Interviewer: The target is a DOD-type homing endonuclease domain-containing protein from Candidatus Calditenuaceae archaeon HR02.

Target sequence: MFKKPVDIDRIRPFVEHCERCISMFLRGFCDSEGCVSEDGTITVYNADYKLLTYVIYLLERIGIETTQREPRINRRVGRLFRDTRSGKLYKSRKNVYYIEIWRGFNKRFYEKVGFTIERKRIRLEEYLRRRGLIPTTSPSLFLPTYP

Starting minibinder: MKKLSKEILFELFAYFLALKLIAKKNYGMEEKIDKVMKLLKKIDNGDGDDDDYKEVQKLLKKLFKILKKKDKKKDIKEKSKTIIKKYFQ

Structure prediction before any mutation:
Amino acid sequence: MFKKPVDIDRIRPFVEHCERCISMFLRGFCDSEGCVSEDGTITVYNADYKLLTYVIYLLERIGIETTQREPRINRRVGRLFRDTRSGKLYKSRKNVYYIEIWRGFNKRFYEKVGFTIERKRIRLEEYLRRRGLIPTTSPSLFLPTYP
Amino acid sequence: MKKLSKEILFELFAYFLALKLIAKKNYGMEEKIDKVMKLLKKIDNGDGDDDDYKEVQKLLKKLFKILKKKDKKKDIKEKSKTIIKKYFQ
């Protein structure tokens, strides 16, 4: 049973079982929390700083570098809520952090991790194609690639 | 449907473990992820049958539909079959 906040030591044996397991964990994480900007930057967002730090480590394990060695703070979103029962005001605060994969490693990310979500995969492929890093037609365009 | 190797089962487990760690209750993913992970363990133990494999595929389709919703619905076309094709067909 895996609870939040995440205990990294408990998941390490499953994630780090092999390089392909690392790649598949990263793929699942990025399918959900990753995005590809118009300029080709792959960014991953999460509220759990330690989990993103672990993601940086896993990326490095498969030869993919990030632009910073640790997660950066994104934006704080504050909300005020009134409890209808007590009348008490609550402020919801959520720090959201992000990491960026260095674009020089986008081809390696595409080959080793990739995206299952088509929109994200197509945006990454568009970047790689613009840079001449993959051919105009690629056998892996609609299929996952694994190391 | 061919049986999955131990290696493929571990890889699928790692994928769903990632989804489990980031799932939110509001999207209805957590229950489906837990069931997939239990089915993968059952199959790994040699206790899986054809219905278990079919249920994994069914749950995968539902989970990818939810992930597409989170991706702001720009492409609602079903594309969940990429992993299914790789590992089940």
């Amino acid at each position: 049973m895996f609870k939040k906040p995440v205990d990294i030591d408990r998941i390490r044996p499953f994630v780090e079982h092999c390089e392909r397991c690392i790649s598949m964990f990263l793929r699942g994480f990025c399918d959900s929390e990753g995005c590809v900007s118009e300029d080709g930057t792959i960014t991953v967002y999460n509220a759990d700083y330690k989990l993103l730090t672990y993601v940086i480590y896993l990326l490095e394990r498969i030869g993919i570098e990030t632009t910073q060695r640790e997660p950066r703070i994104n934006r704080r979103v504050g909300r005020l809520f009134r409890d209808t029962r007590s009348g008490k005001l609550y402020k919801s605060r959520k720090n959201v952090y992000y990491i960026e994969i260095w674009r020089g490693f986008n081809k390696r990310f595409y080959e080793k991790v990739g995206f299952t979500i088509e929109r994200k995969r197509i945006r990454l492929e568009e970047y790689l194609r613009r840079r001449g890093l993959i051919p105009t037609t690629s056998p892996s365009l609609f299929l996952p690639t694994y190391p | 449907m061919k049986k999955l190797s131990k290696e493929i089962l571990f890889e699928l487990f790692a994928y769903f473990l990632a989804l489990k760690l980031i799932a939110k209750k509001n999207y209805g993913m957590e229950e489906k992820i837990d069931k997939v992970m239990k089915l993968l363990k059952k199959i790994d133990n040699g206790d899986g049958d054809d219905d278990d494999y079919k249920e994994v595929q069914k749950l995968l389709k539902k989970l990818f539909k939810i992930l597409k919703k989170k991706d702001k619905k720009k492409d609602i076309k079903e594309k969940s079959k990429t992993i299914i094709k790789k590992y089940f067909q």

Designer: Every structure and outcome here is a computer prediction, not a measurement.

Interviewer: The first round puts asparagine in place of the binder's Phe10, in helix 1. What happens?

Designer: The modelled interface improves, and this becomes the baseline. Phe10 packs against the target's His17, whereas asparagine only grazes His17 and Cys21. A large ring seems unnecessary here, though the contacts don't explain the gain.

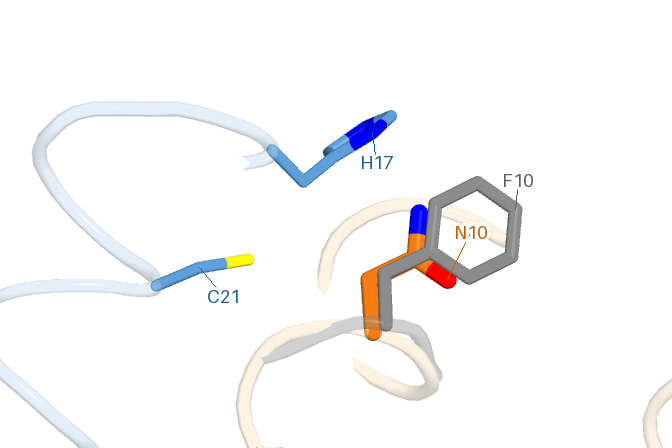
Asparagine in place of Phe10 near the target's His17 and Cys21, with the old side chain gray, the new one orange and target residues blue. Dashes in these pictures mark polar contacts in a single prediction; the discussion ignores those that don't recur across predictions.

Interviewer: What about methionine in place of both Leu12 and Ile76, with glutamate in place of Leu67?

Designer: Predicted affinity is lower, so the baseline stands. Leu67, in helix 3, lies against the target's Ser32 and Ile117, while glutamate and both methionines make no lasting contact. The binder shifts, and its Lys70 loses hydrogen bonds to Ser32. Replacing a greasy contact with a charge may be the cost, but the mutations aren't separated.

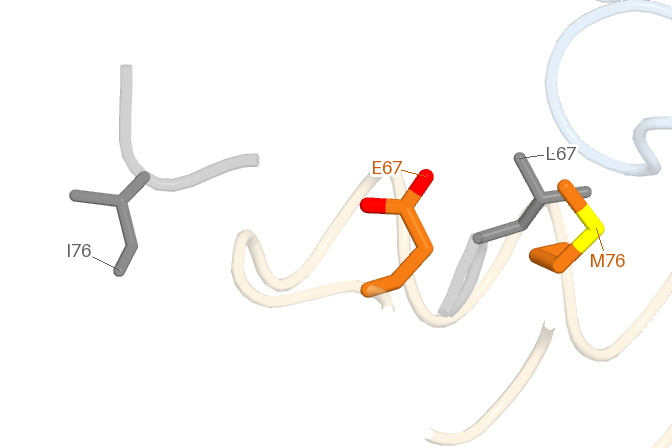
Glutamate in place of Leu67 and methionine in place of Ile76, with the old binder overlaid on the new pose and no target residue close enough to draw.

Interviewer: And asparagine in place of Asp75, in helix 4?

Designer: It is predicted to be tolerated, without advantage, so aspartate stays. A salt bridge to the target's Arg119 becomes a hydrogen bond with some packing, which apparently serves about as well.

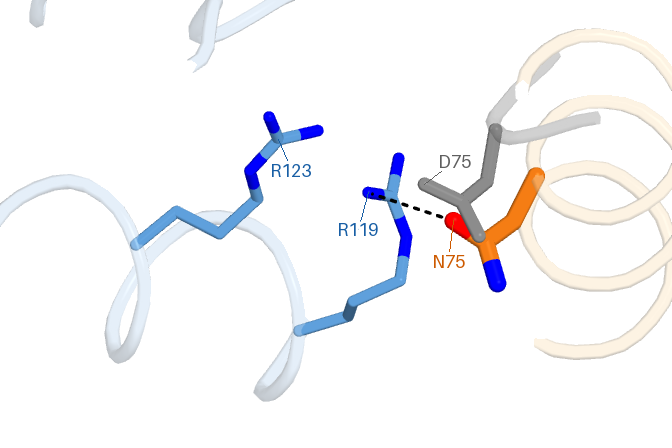
Asparagine in place of Asp75, with the target's Arg119 and Arg123.

Interviewer: How does glutamine in place of Tyr15, in helix 1, fare?

Designer: The modelled interface deteriorates sharply. Tyrosine spreads across the target's Met24, Arg27, Gly28 and Asp31, and hydrogen bonds to that aspartate. Glutamine keeps only Met24. Glycine leaves an open patch on a helix, which a flat ring probably covers better than a flexible chain.

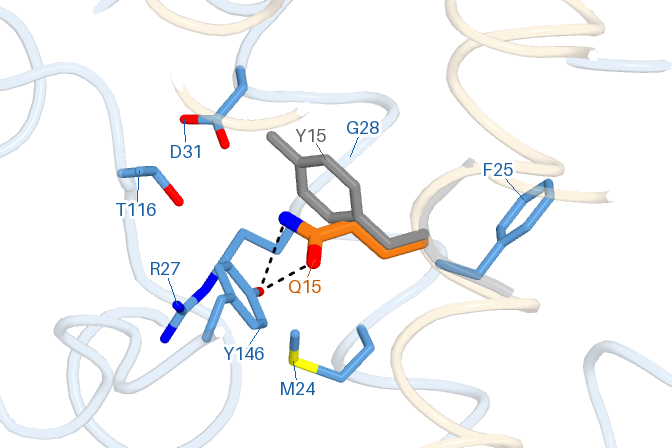
Glutamine in place of Tyr15, with target residues including Met24, Arg27, Gly28 and Asp31.

Interviewer: Suppose we have methionine in place of Glu11, and arginine in place of both Tyr15 and Phe64?

Designer: That is far inferior by the score. Methionine still packs on the target's helix but gives up Glu11's salt bridge to Arg20. The binder's Arg15 pairs with the target's Asp31, yet leaves Gly28 and brings positive charge close to Arg27. In helix 3, Arg64 keeps the contact with the target's Thr116 and adds Tyr146. Losing tyrosine is a plausible culprit, though not isolated here.

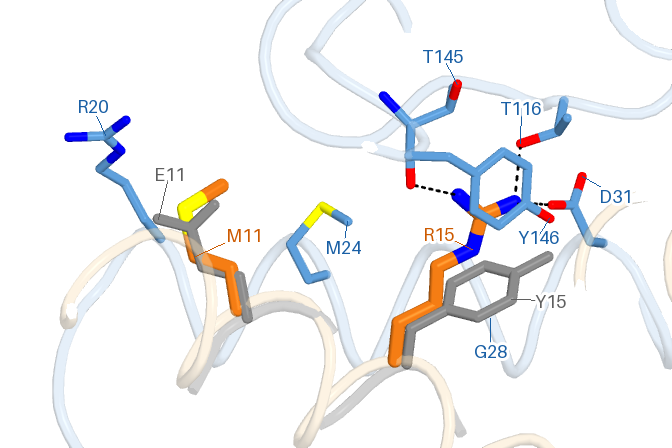
Arginine in place of Tyr15 and methionine in place of Glu11, with target residues including Arg20, Met24 and Asp31.

Interviewer: What does valine in place of Leu21, in helix 1, do?

Designer: Predicted affinity is essentially unchanged, and leucine stays. Valine keeps the contacts with the target's Val6, Ile11 and Phe25 and adds Leu51. This hydrophobic patch seems to accept either side chain.

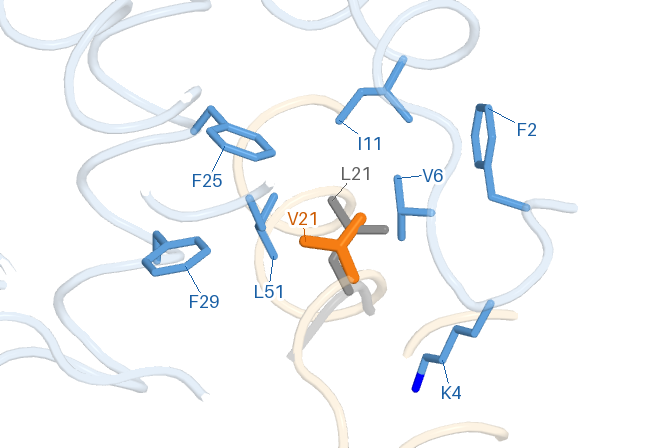
Valine in place of Leu21, with target residues including Val6, Ile11, Phe25 and Leu51.

Interviewer: Next come histidine in place of Tyr15, glutamate in place of Leu21 and arginine in place of Lys81.

Designer: Together they are expected to reduce affinity greatly. The binder adopts a different pose, with histidine hydrogen bonding to the target's Ser32 and glutamate leaving the hydrophobic patch for the target's Lys94. Arg81, in helix 4, makes no stable contact. Losing tyrosine's coverage and charging a greasy site could both contribute.

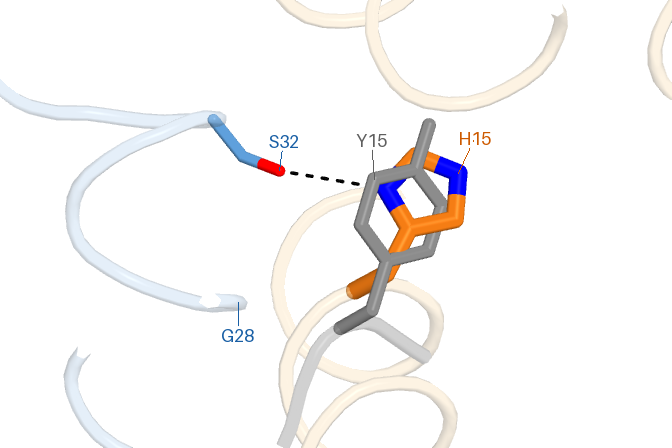
Histidine in place of Tyr15 near the target's Gly28 and Ser32, with the old binder overlaid on the new pose.

Interviewer: And alanine in place of Tyr15, alone?

Designer: It is predicted to be severely damaging. No reliable pose emerges, so there are no new contacts to interpret. A methyl group presumably cannot span the surface tyrosine covers, and it offers the target's Asp31 no hydrogen bond.

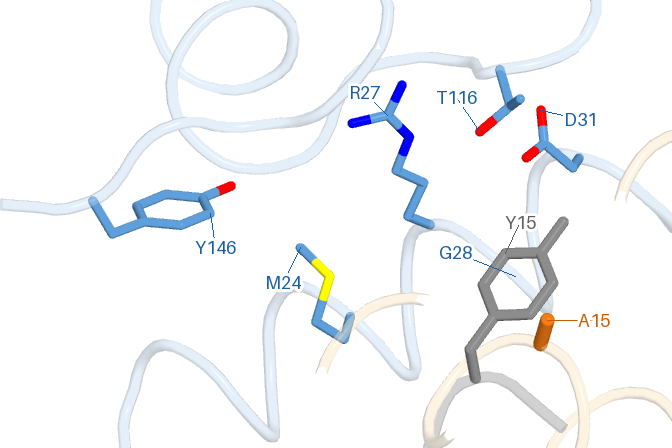
Alanine in place of Tyr15, with target residues including Met24, Gly28 and Asp31.

Interviewer: What about isoleucine in place of Tyr15?

Designer: Predicted affinity is much lower, and the binder's placement is again uncertain. Hydrophobic bulk alone seems insufficient. All the replacements are consistent with a need for tyrosine's broad ring and the reach of its hydroxyl, so it stays.

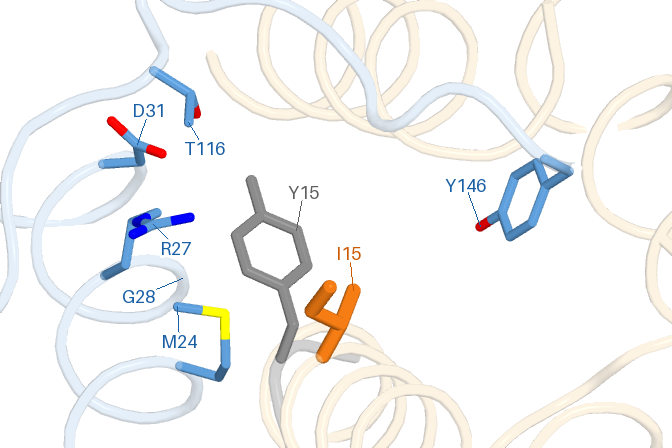
Isoleucine in place of Tyr15, with target residues including Met24, Arg27 and Asp31.

Interviewer: In helix 4, how does arginine in place of Lys74 compare?

Designer: It is about level by the score and isn't kept. Lysine hydrogen bonds to the backbone of the target's Ser32. Arginine instead binds Glu33, through its backbone and a salt bridge, and touches Cys35. The extra contacts bring no evident gain, perhaps because water competes for such polar groups.

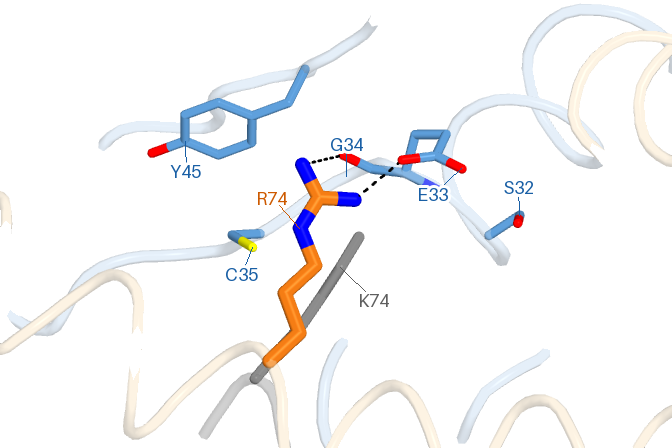
Arginine in place of Lys74, with target residues including Ser32, Glu33 and Cys35.

Interviewer: Now take asparagine in place of both Leu67 and Glu78, and leucine in place of Lys70.

Designer: The modelled interface deteriorates. In helix 3, Asn67 merely brushes the target's Ile117, and Leu70 cannot make lysine's polar bonds to Ser32 and Glu33. Asn78 loses a faint contact with the target's Tyr45. The pose shifts and the binder's Lys24 picks up Glu33, apparently without compensating. Both rounds that replace Leu67 fare poorly, but neither isolates it.

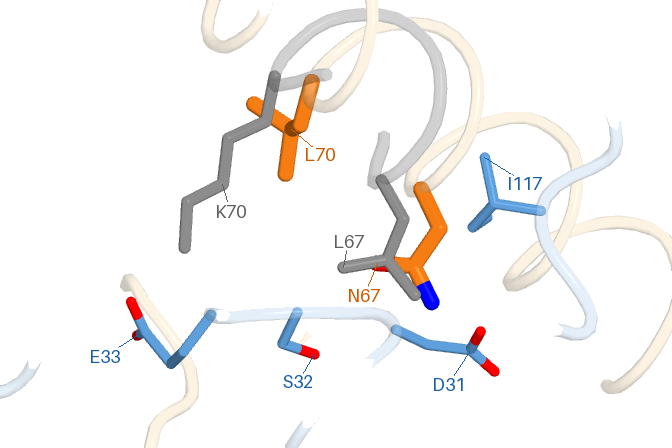
Asparagine in place of Leu67 and leucine in place of Lys70, with the target's Asp31, Ser32, Glu33 and Ile117.

Interviewer: And isoleucine in place of the binder's Ala14, in helix 1?

Designer: Predicted affinity hardly moves, so alanine remains. Isoleucine keeps the target's Cys21 and Phe25 and also reaches its Phe14 and Met24. However, the binder's Phe13 loses contact with that Phe14, so the added bulk may just trade one contact for another.

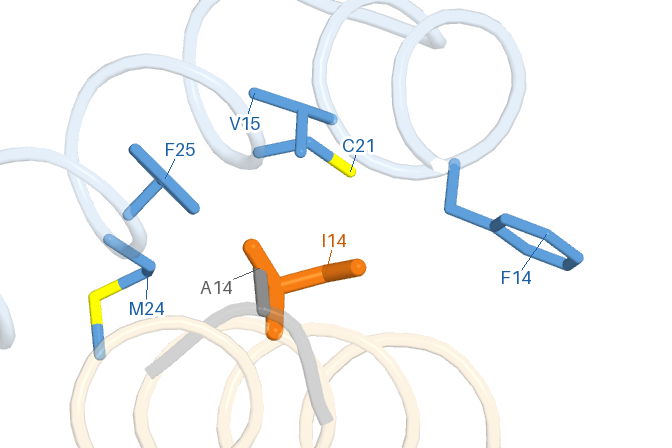
Isoleucine in place of Ala14, with target residues including Phe14, Cys21, Met24 and Phe25.

Interviewer: What follows from glycine in place of Ala18, isoleucine in place of Val56 and serine in place of Asp71?

Designer: The combination is expected to reduce affinity substantially. Ala18, in helix 1, nestles against the target's Phe25, Gly28 and Phe29, while glycine scarcely meets Gly28 and may loosen the helix. In the loop, serine forfeits Asp71's salt bridges to the target's Arg119 and Lys120. Position 56 is off the interface either way. The binder shifts and its Phe64 and Leu67 lose their packing, but no single mutation can be blamed.

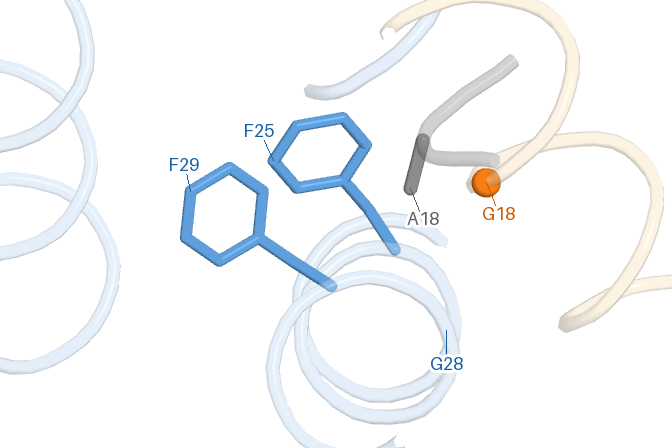
Glycine in place of Ala18, with the target's Phe25, Gly28 and Phe29.

Interviewer: How about valine in place of Phe64, in helix 3?

Designer: It is predicted to be tolerated but isn't adopted. Phenylalanine rests on the target's Thr116, whereas valine only skims Thr116 and Ile117, suggesting this ring contributes little.

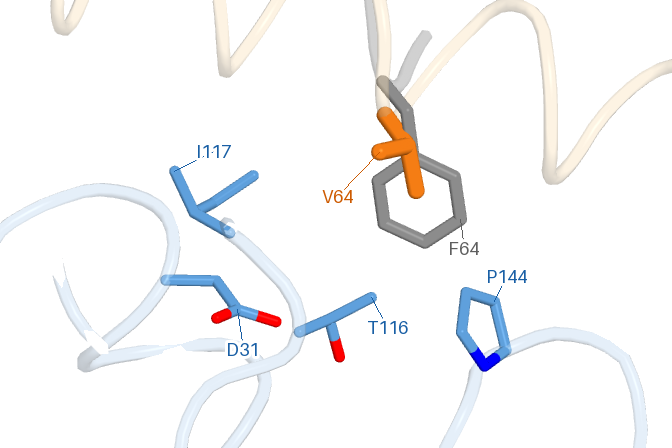
Valine in place of Phe64, with target residues including Thr116 and Ile117.

Interviewer: And alanine in place of Ile22, at the end of helix 1?

Designer: This is superior by the score and becomes the baseline. Isoleucine packs against the target's Phe29, Ser32 and Glu33. Alanine keeps Phe29, and its backbone hydrogen bonds to the target's Asn46. The binder's Lys20 gains contacts with the target's Phe2 and Lys4, and its Tyr27 bonds to Glu33, although Lys70 loses its bonds to Ser32 and Glu33. The smaller side chain may let the helix seat more comfortably.

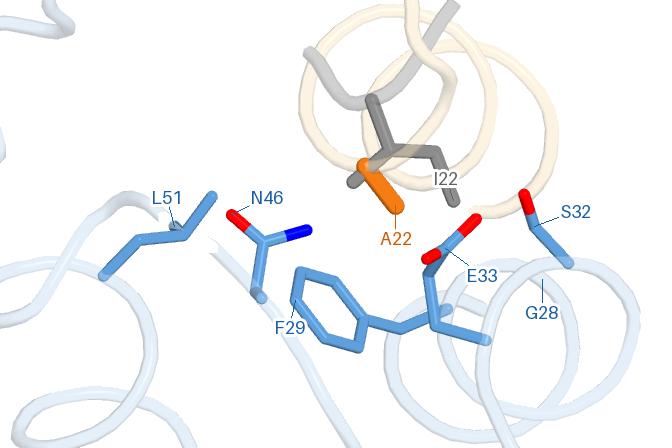
Alanine in place of Ile22, with target residues including Phe29, Ser32, Glu33 and Asn46.

Interviewer: What about tyrosine in place of Leu17, in the same helix?

Designer: Predicted affinity is lower, so leucine stays. Leucine sits against the target's Phe2 and Ile11, while tyrosine keeps Ile11 but swaps Phe2 for Phe14. The pose shifts, and the binder's Phe13 and Lys20 also lose Phe2, even as Lys70 regains Ser32. The larger ring may disrupt packing around the target's N-terminal segment.

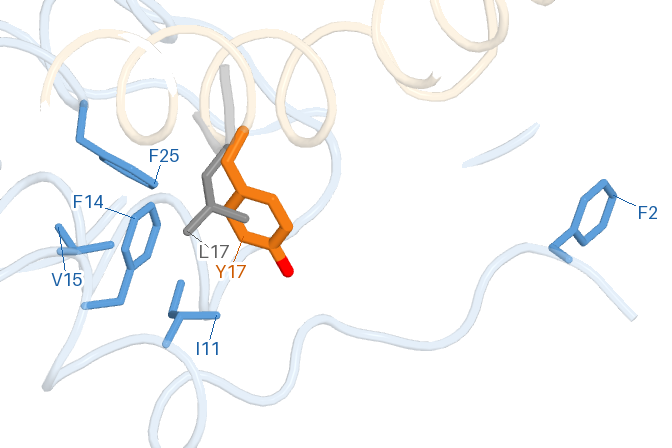
Tyrosine in place of Leu17, with target residues including Phe2, Ile11 and Phe14.

Interviewer: Consider alanine in place of Lys20, lysine in place of Glu31 and glutamine in place of Lys79.

Designer: The set is predicted to be advantageous and is kept. In helix 4, Lys79 has no lasting contact, whereas glutamine packs on the target's Asp31 and Ile117 and hydrogen bonds to Ser32. Ala20 keeps the target's Phe2 but loses the backbone bond to Lys4, and the binder's position 31, in helix 2, stays off the interface. The pose shifts, bringing the binder's Leu21 and Ile33 onto Phe2, while Tyr15 loses some packing on Asp31. Either Gln79 or the added packing around Phe2 could explain the gain.

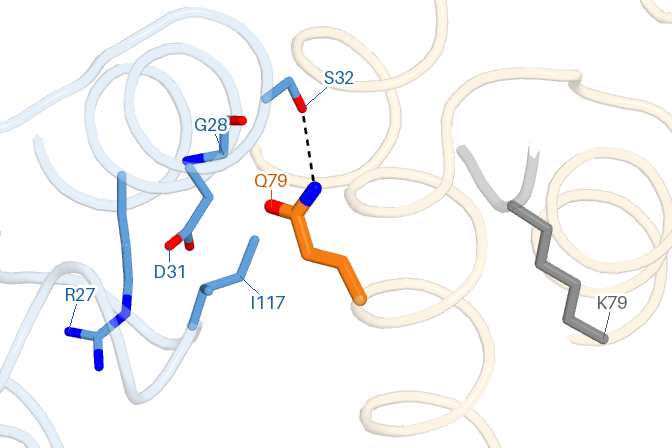
Glutamine in place of Lys79 near the target's Asp31, Ser32 and Ile117, with the old binder overlaid on the new pose.

Interviewer: Which design is best overall?

Designer: That last one, which carries Asn10, Ala20, Ala22, Lys31 and Gln79. It is far superior to the start by the score, with a confidently predicted interface.

Final sequence: MKKLSKEILNELFAYFLALALAAKKNYGMEKKIDKVMKLLKKIDNGDGDDDDYKEVQKLLKKLFKILKKKDKKKDIKEQSKTIIKKYFQ

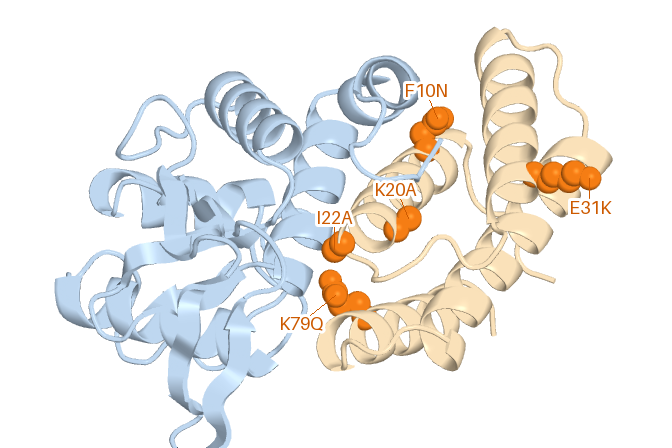
The final complex, with the target pale blue, the binder pale orange and side chains that differ from the start as orange spheres.

Interviewer: So what does this target want from a binder?

Designer: The predictions favor an interface built around helix 1. Tyrosine at 15 has the strongest support, covering the target's Met24, Arg27 and Gly28 and hydrogen bonding to Asp31. Aliphatic side chains at 17 and 21 suit the hydrophobic surface around the target's Phe2, Val6, Ile11 and Phe25. Alanine fits at 18 and beats isoleucine at 22, and asparagine beats phenylalanine at 10.

Around that core, the best model pairs the binder's Glu11 with the target's Arg20, Asp75 with Arg119 and Lys120, and Gln79 with Ser32, though none is shown to be essential. The predictions argue against replacing Tyr15 or putting tyrosine at 17 and, less certainly because they come with other mutations, against glycine at 18, a charge at 21 or polar residues at 67.